Researcher: How does a small protein hold on to a surface where exposed hydrophobic side chains lie among arginines? It has to cover the greasy parts while leaving the charges with water or a partner. The target here is a PD(D/E)XK endonuclease domain-containing protein from Halobacteria.

Target sequence: MTFPDVTRREMRRIDERAGDENGEFAERLVAAHYGITHANDRADWYDCVHEERGTKYEVKATQVRIDGLDPDSRVEVGGRFRLWEGQTRSLLNSDAQNTAWFVFVLLDENGSPVDHRRMRPSTVWSLVRDEFGGWDESGHREMGRQQKVPIEAVF

Starting minibinder, 90 residues: HEEESEDGEKTPAEARKNFLLMLDMMQQLLNGENGAEKSVLEEVAGSQSIFMTALMKYKDELSPATFQELMNGFADVDKLYQERMAEYLQ

Predicted starting complex, target first:
């Protein structure tokens, strides 16, 4: 339902290939849904590409922490999406030449798809800058600055 | 969040927003602590090239006022870039 252009056979094959890797699962799911190439080994700032148009896609996945969908549950933890400043700059530059997208994928606690949404790199940049205080959370020495955003900021 | 445009096409307003953010990003890099470091200068030079190529592609779709606005912003970034390059070359 959340990925209507993915057949049941495709879903099984994707699940088998990705195993328990939520990131790879999400990337392959997005590639199948949009009919694009899974190309996460070409650069560190995108995971998928439309070969003909040159459109670049960066896939971000997280899990919703759902304790039985009971509204009386006191579980506070939802997943967050980790965003990297340098990656976002690369996508913004790419979007100036062609289209580029972030694709946010929400998975349930079993790794099954719940929803997805596309956002332009400019929207992601502005979201981080204007609503989350910018790129200032200490992250990885080699990856640079990061920001984590909650599911509610995207969905 | 605003409805994003269709894949493959940007409206003139969306293009202007993207160009302004590119200018802002380049200025932030150049004004940062590492603004005269080789890696930052190389990244800005690449972004300047992408900016100008894309802007010329959109020239006839943008209002003259918007085009001039973006050209002025680019000139400001380029002036700052040249200052940081001079610092690096010392």
């Amino acid at each position: 339902m959340t990925f209507p252009d993915v057949t049941r056979r495709e879903m099984r094959r994707i699940d088998e290939r990705a195993g328990d890797e939520n990131g790879e699962f999400a990337e392959r799911l997005v590639a199948a849904h949009y009919g694009i190439t899974h190309a996460n080994d070409r650069a560190d700032w995108y995971d998928c590409v439309h070969e003909e148009r040159g459109t670049k896609y960066e896939v971000k996945a997280t899990q919703v922490r759902i304790d039985g969908l009971d509204p009386d549950s006191r579980v506070e933890v939802g997943g967050r999406f980790r965003l990297w400043e340098g990656q976002t700059r690369s996508l913004l530059n790419s979007d100036a030449q062609n289209t580029a997208w972030f694709v946010f994928v929400l998975l349930d606690e079993n790794g099954s798809p719940v929803d997805h949404r596309r956002m332009r790199p400019s929207t992601v940049w502005s979201l981080v800058r204007d609503e989350f205080g910018g790129w200032d959370e200490s992250g990885h020495r080699e990856m640079g600055r990061q920001q984590k955003v909650p599911i509610e900021a995207v969905f | 969040h605003e409805e994003e445009s269709e894949d493959g096409e940007k409206t003139p307003a969306e293009a202007r927003k993207n160009f302004l953010l590119m200018l802002d990003m380049m200025q932030q890099l150049l004004n940062g602590e590492n603004g005269a470091e080789k890696s930052v200068l190389e990244e800005v030079a690449g972004s300047q090239s992408i900016f100008m190529t894309a802007l010329m592609k959109y020239k006839d779709e943008l209002s003259p006022a918007t085009f001039q606005e973006l050209m002025n912003g680019f000139a400001d970034v380029d002036k700052l870039y040249q200052e940081r390059m001079a610092e690096y070359l010392q």

Modeller: The structures and binding effects are all computed estimates, which only experiments could confirm. The binder's opening loop runs past target Arg53, Asp95 and Arg120. Its first helix lies against the target helices bearing Leu92 and Trp125, and its second reaches target Arg89, Asn93, Ala96 and Gln97.

Researcher: What happens with M22E and E43S?

Modeller: That variant comes out far behind in the prediction. Binder Met22, in helix 1, originally rests on target Leu92, Asn93 and Ala96, while Glu43, in helix 2, pairs with target Arg89. Afterwards the binder cannot be placed reliably. Burying a carboxylate and removing a salt bridge could both contribute.

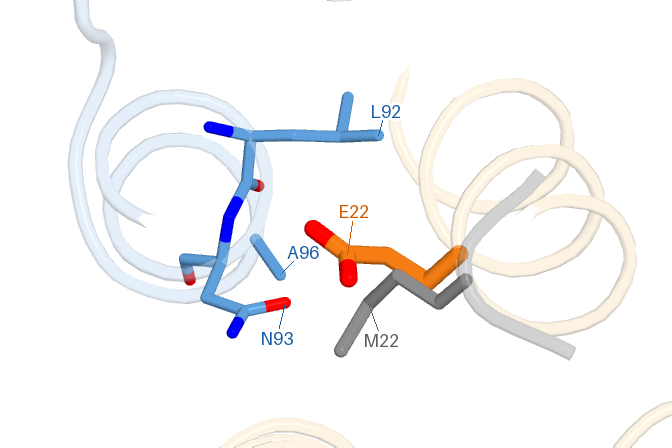
M22E beside target Leu92, Asn93 and Ala96, with the old side chain gray, the new one orange and target residues blue. Here and below, any dashes link polar atoms that lie close in one sampled model; the text goes by what most predictions agree on, which may be fewer bonds.

Researcher: And S5A with M25K?

Modeller: These swaps are expected to hurt badly, again leaving no dependable pose. Alanine lacks the hydroxyl of loop residue Ser5, which hydrogen-bonds to target Arg120. Lysine puts a positive charge where Met25, in helix 1, lies against target Arg89 and Trp125, so repulsion is plausible.

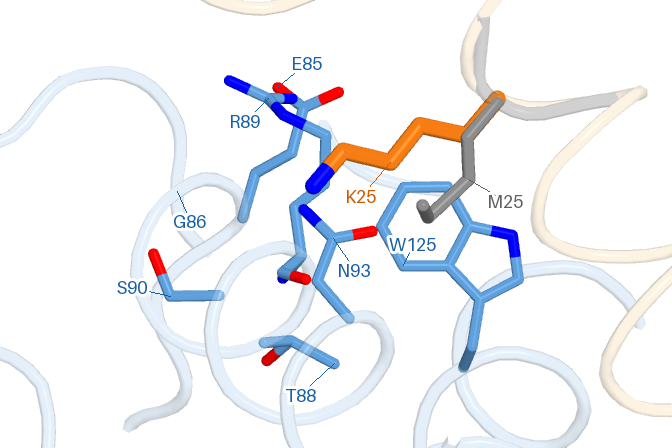
M25K laid onto the earlier pose, near target Glu85, Arg89, Asn93 and Trp125.

Researcher: What about S5W and E9S in the opening loop?

Modeller: The prediction puts them behind. Trp5 trades the hydrogen bond to target Arg120 for packing against target Tyr34, His50 and Tyr57, while binder position 9 stays peripheral. The bulky ring may draw the loop into a less favorable arrangement.

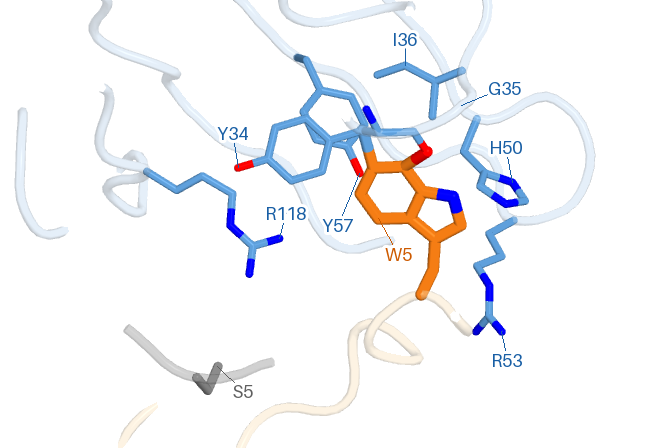
S5W near target Tyr34, His50 and Tyr57, with the old binder laid onto the new pose.

Researcher: How do D7S and L29M fare?

Modeller: They come out about level, so the starting design remains the reference. Ser7 gives up the salt bridge to target Arg53, and the loop's backbone hydrogen bonding shifts from target Thr99 to Arg118 and Arg120, perhaps compensating. In helix 1, Met29 leans on target Arg89 as leucine does.

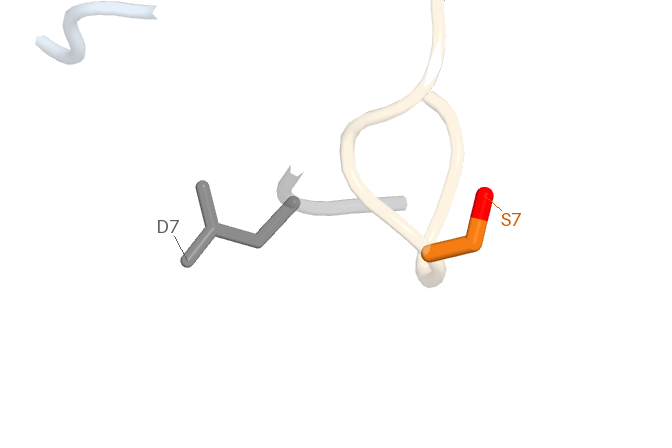
D7S with the old binder laid onto the new pose and no target residue near enough to draw.

Researcher: Suppose the swaps are G8R and L29N.

Modeller: That pair is expected to hurt. Binder Gly8 makes a backbone hydrogen bond to target Thr99, whereas arginine there only grazes target Arg120. Polar Asn29 keeps little of leucine's contact with target Arg89. Either reduced loop flexibility or poorer packing could be responsible.

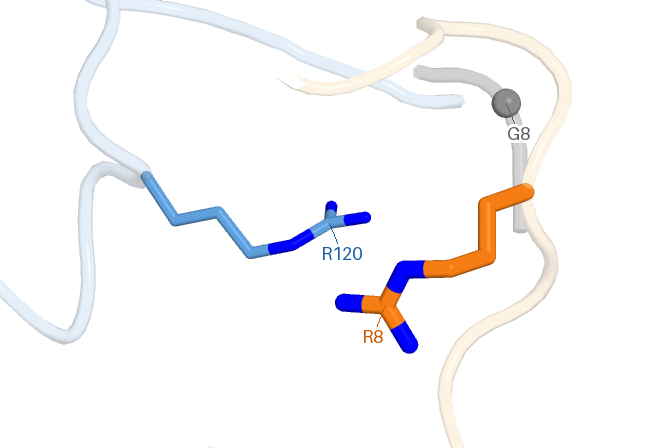
G8R near target Arg120, with the old binder laid onto the new pose.

Researcher: What do K10F and M22V do?

Modeller: They fall far behind in the prediction. In the loop, Phe10 still lies against target Asp95 and Arg120 but loses lysine's salt bridge and hydrogen bond to Asp95. Binder Val22 retains target Leu92 but not Asn93 or Ala96, suggesting that a short, branched side chain cannot span that patch.

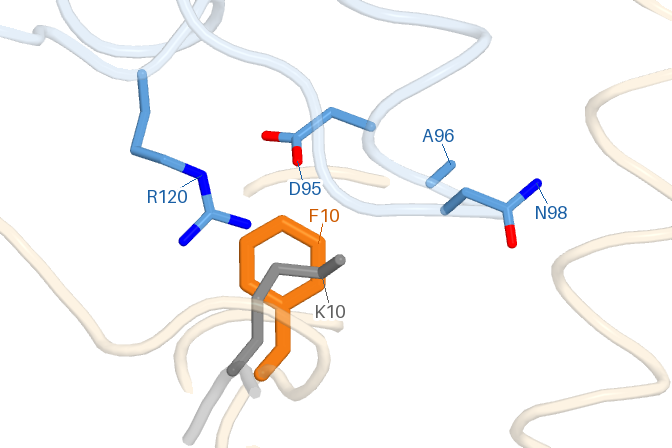
K10F with target Asp95, Ala96, Asn98 and Arg120.

Researcher: And A36S with T66D?

Modeller: This variant comes out ahead in the prediction and becomes the reference, carrying both swaps forward. Neither position 36, in a loop, nor position 66, in helix 3, has a lasting target contact before or after, and binder Glu4 loses its packing against target Trp101. The contacts do not explain the gain.

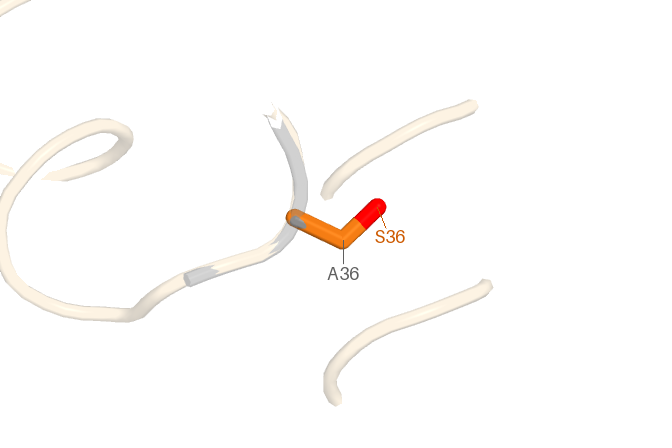
A36S, with no target residue close enough to show.

Researcher: How about D7N and L29E?

Modeller: They land behind the new reference in the prediction. Binder Asn7 loses the bridge to target Arg53, a loss tolerated with serine. Glu29 forms a bridge to target Arg89 but also approaches target Glu85, and binder Asp24 parts from target Arg129. Helix 2 loses contacts with target Asn93 too. A new ion pair may not repay nearby repulsion and disruption.

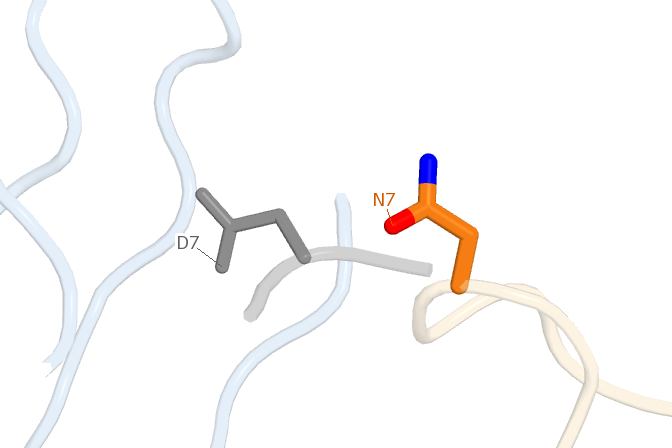
D7N with the old binder laid onto the new pose and no target residue within drawing range.

Researcher: What of K17H and M25L, both in helix 1?

Modeller: Together they are expected to hurt. Position 17 only brushes target Ser122 either way. Leu25 keeps methionine's contact with target Trp125 but not Arg89, and binder Leu29 also comes off that arginine. Reach may matter here as well as hydrophobicity.

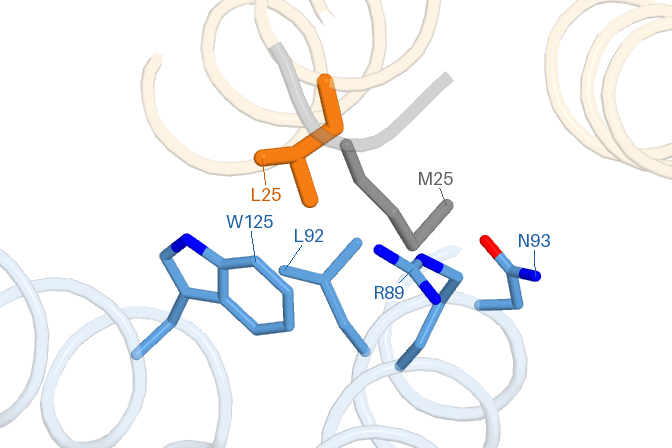
M25L among target Arg89, Leu92, Asn93 and Trp125.

Researcher: And the loop swaps E4Q and E6L?

Modeller: The variant comes out behind in the prediction. Gln4 settles more closely against target Arg118, while Leu6 loses glutamate's faint contacts with target Trp101 and Arg118. Removing negative charge near arginines may weaken the general attraction, though these marginal contacts settle little.

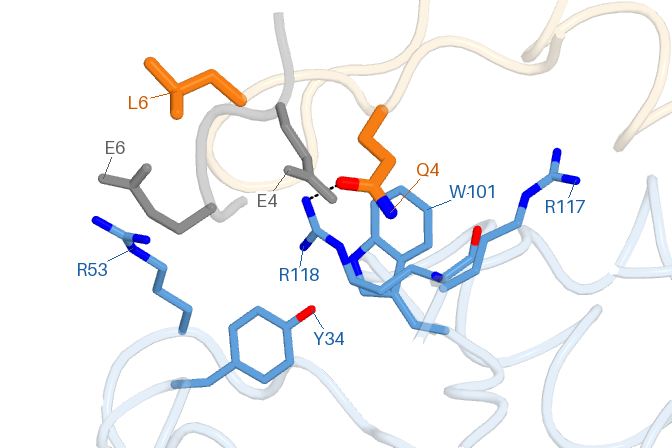
E4Q and E6L near target Arg53, Trp101, Arg117 and Arg118.

Researcher: What if E4Q comes with D24Y?

Modeller: That is expected to hurt greatly. In helix 1, Asp24 forms a salt bridge with target Arg129, whereas tyrosine merely skims Arg129 and Trp125. Gln4 has no stable contact, and binder Asp7 separates from target Arg53. The missing charge at position 24 is a reasonable suspect.

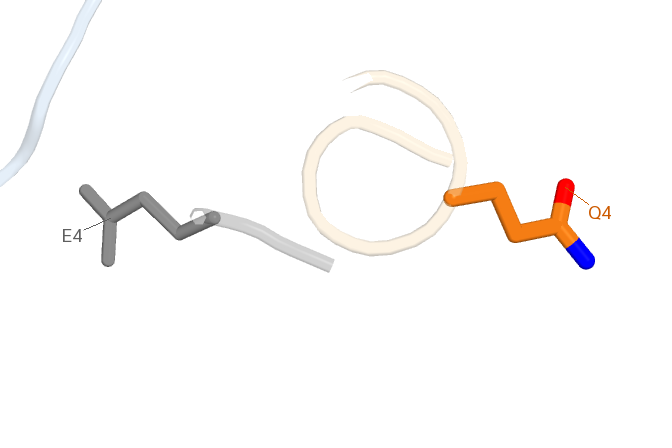
E4Q with the old binder laid onto the new pose and no target residue close enough to appear.

Researcher: Where do M22T and K57Y come out?

Modeller: Far behind in the prediction. Binder Thr22 hardly reaches target Leu92 and Asn93 and leaves Ala96, while Tyr57, in helix 2, loses only a glancing contact with target Gln97. This fits a need for a long nonpolar side chain at position 22, although no variant changes it alone.

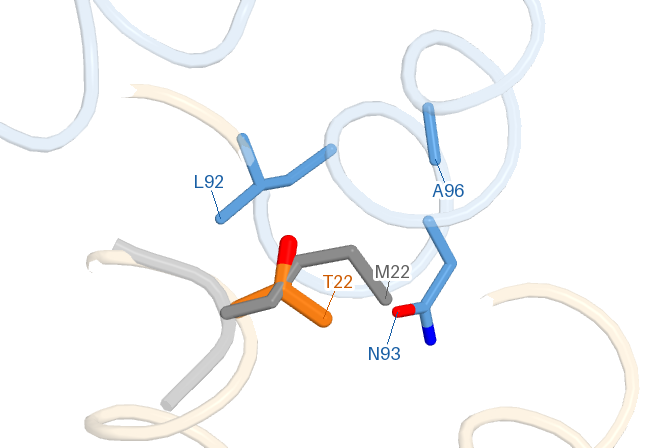
M22T beside target Leu92, Asn93 and Ala96.

Researcher: And E6A with D24M?

Modeller: These are also expected to hurt a great deal. Ala6 stays marginal near target Arg118, and Met24 exchanges the bridge to target Arg129 for slight contact. Helix 1 gains packing on target Leu92, but binder Asp7 and Leu29 lose target Arg53 and Arg89, respectively. As with tyrosine, bulk seems a poor substitute for aspartate's charge.

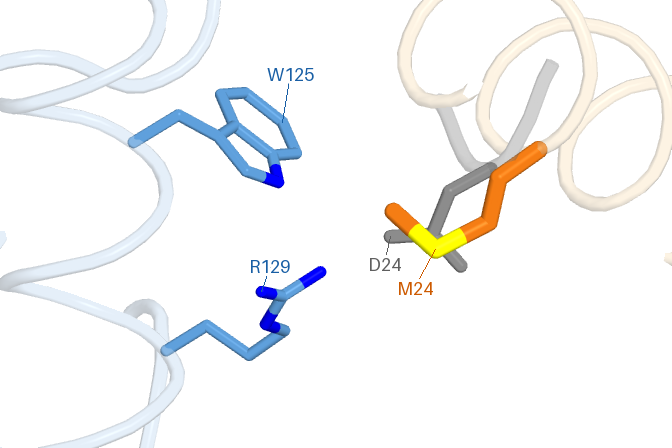
D24M with target Trp125 and Arg129.

Researcher: What happens with L21M and S49K?

Modeller: The variant comes out far ahead in the prediction and becomes the reference. In helix 1, Leu21 rests only on target Ser122, but Met21 also reaches Leu92, Trp125, Ser126 and Arg129. Binder Lys17 and Asp24 gain hydrogen bonds to target Ser126 and Trp125, respectively, and binder Glu4 settles against target Arg120. Position 49, in helix 2, has no persistent contact either way. Flexible, unbranched methionine probably fits better between the target helices, though Lys49 may contribute indirectly.

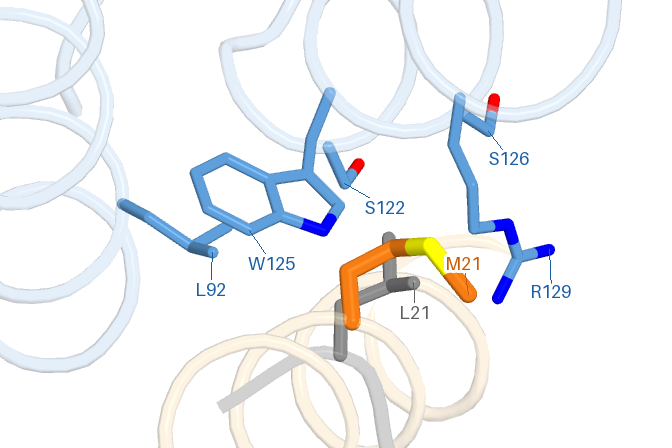
L21M among target Leu92, Ser122, Trp125, Ser126 and Arg129.

Researcher: How do E3P and K10Y compare with that?

Modeller: The prediction is essentially unchanged, and neither is kept. Loop position 3 stays clear of the target. Tyr10 loses the salt bridge to target Asp95 but hydrogen-bonds to it and to the backbone of Asp95 and Ala96. It also removes a positive charge beside target Arg120, so the effects may cancel.

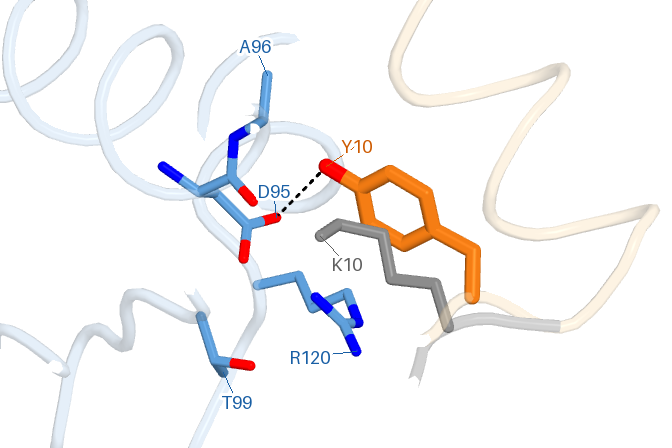
K10Y with target Asp95, Ala96, Thr99 and Arg120.

Researcher: What about E6P and E14D?

Modeller: They are about even with the reference, which stays. Pro6 replaces a salt bridge to target Arg118 with a backbone hydrogen bond. In helix 1, Asp14 preserves glutamate's bridge to target Arg120, suggesting that either acid can serve.

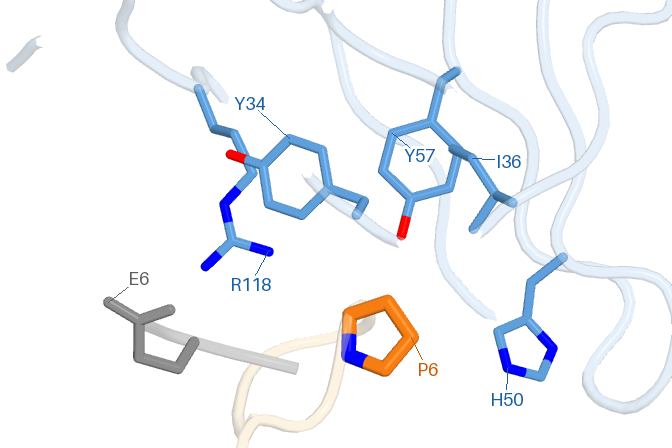
E6P near target Tyr34, Tyr57 and Arg118, with the old binder laid onto the new pose.

Researcher: And E4L with K10E?

Modeller: Little change is expected, so these are not carried forward. Leu4 gives up polar bonds to target Arg120 and Thr123 and lies against Arg118 and Met119. Glu10 leaves target Asp95 to pair with Arg120, while binder Glu14 loses that partner and binder Met21 and Met22 slip off target Leu92. The new pairing may offset some of these losses.

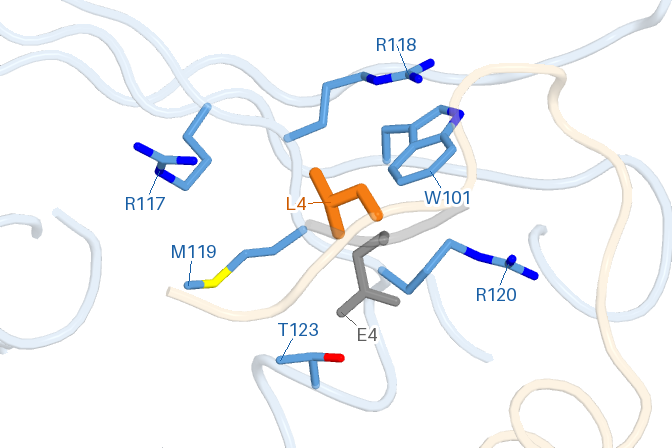
E4L near target Trp101, Arg118, Met119, Arg120 and Thr123.

Researcher: Which design is best overall?

Modeller: The one carrying L21M, A36S, S49K and T66D. It comes out far ahead of the start in the prediction, with a confidently modelled interface.

Final sequence: HEEESEDGEKTPAEARKNFLMMLDMMQQLLNGENGSEKSVLEEVAGSQKIFMTALMKYKDELSPADFQELMNGFADVDKLYQERMAEYLQ

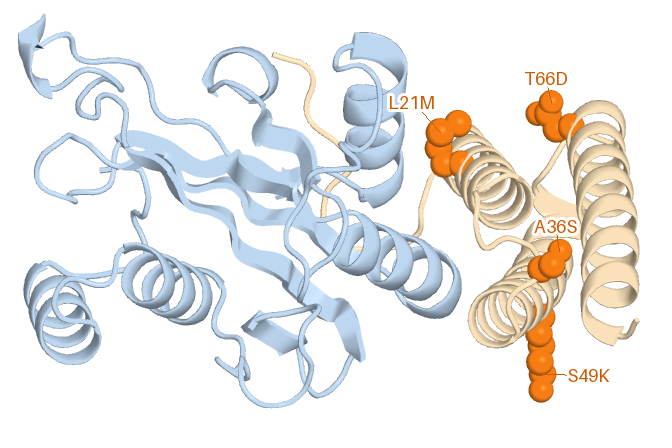
The whole final complex, with the target pale blue, the binder pale orange and side chains that differ from the start as orange spheres.

Researcher: So what does this target want from a binder?

Modeller: The predictions favor long, flexible, nonpolar side chains along helix 1. Binder Met21 reaches between target Leu92 and Trp125, Met22 covers target Leu92, Asn93 and Ala96, and Met25 spans target Arg89 and Trp125. Beside them, the predictions favor binder Asp24 facing target Arg129, and leucine or methionine at position 29 against target Arg89. Helix 2 adds Glu43 opposite that arginine, with Ser47 and Ile50 at target Asn93.

The acidic opening loop meets target Arg53, Arg118 and Arg120, and seems to tolerate change best when other polar bonds replace those lost. Because the swaps come in pairs, these individual preferences remain inferences. The predictions argue against shorter or charged replacements at binder positions 22 and 25, bulky neutral residues at 24, and asparagine or glutamate at 29.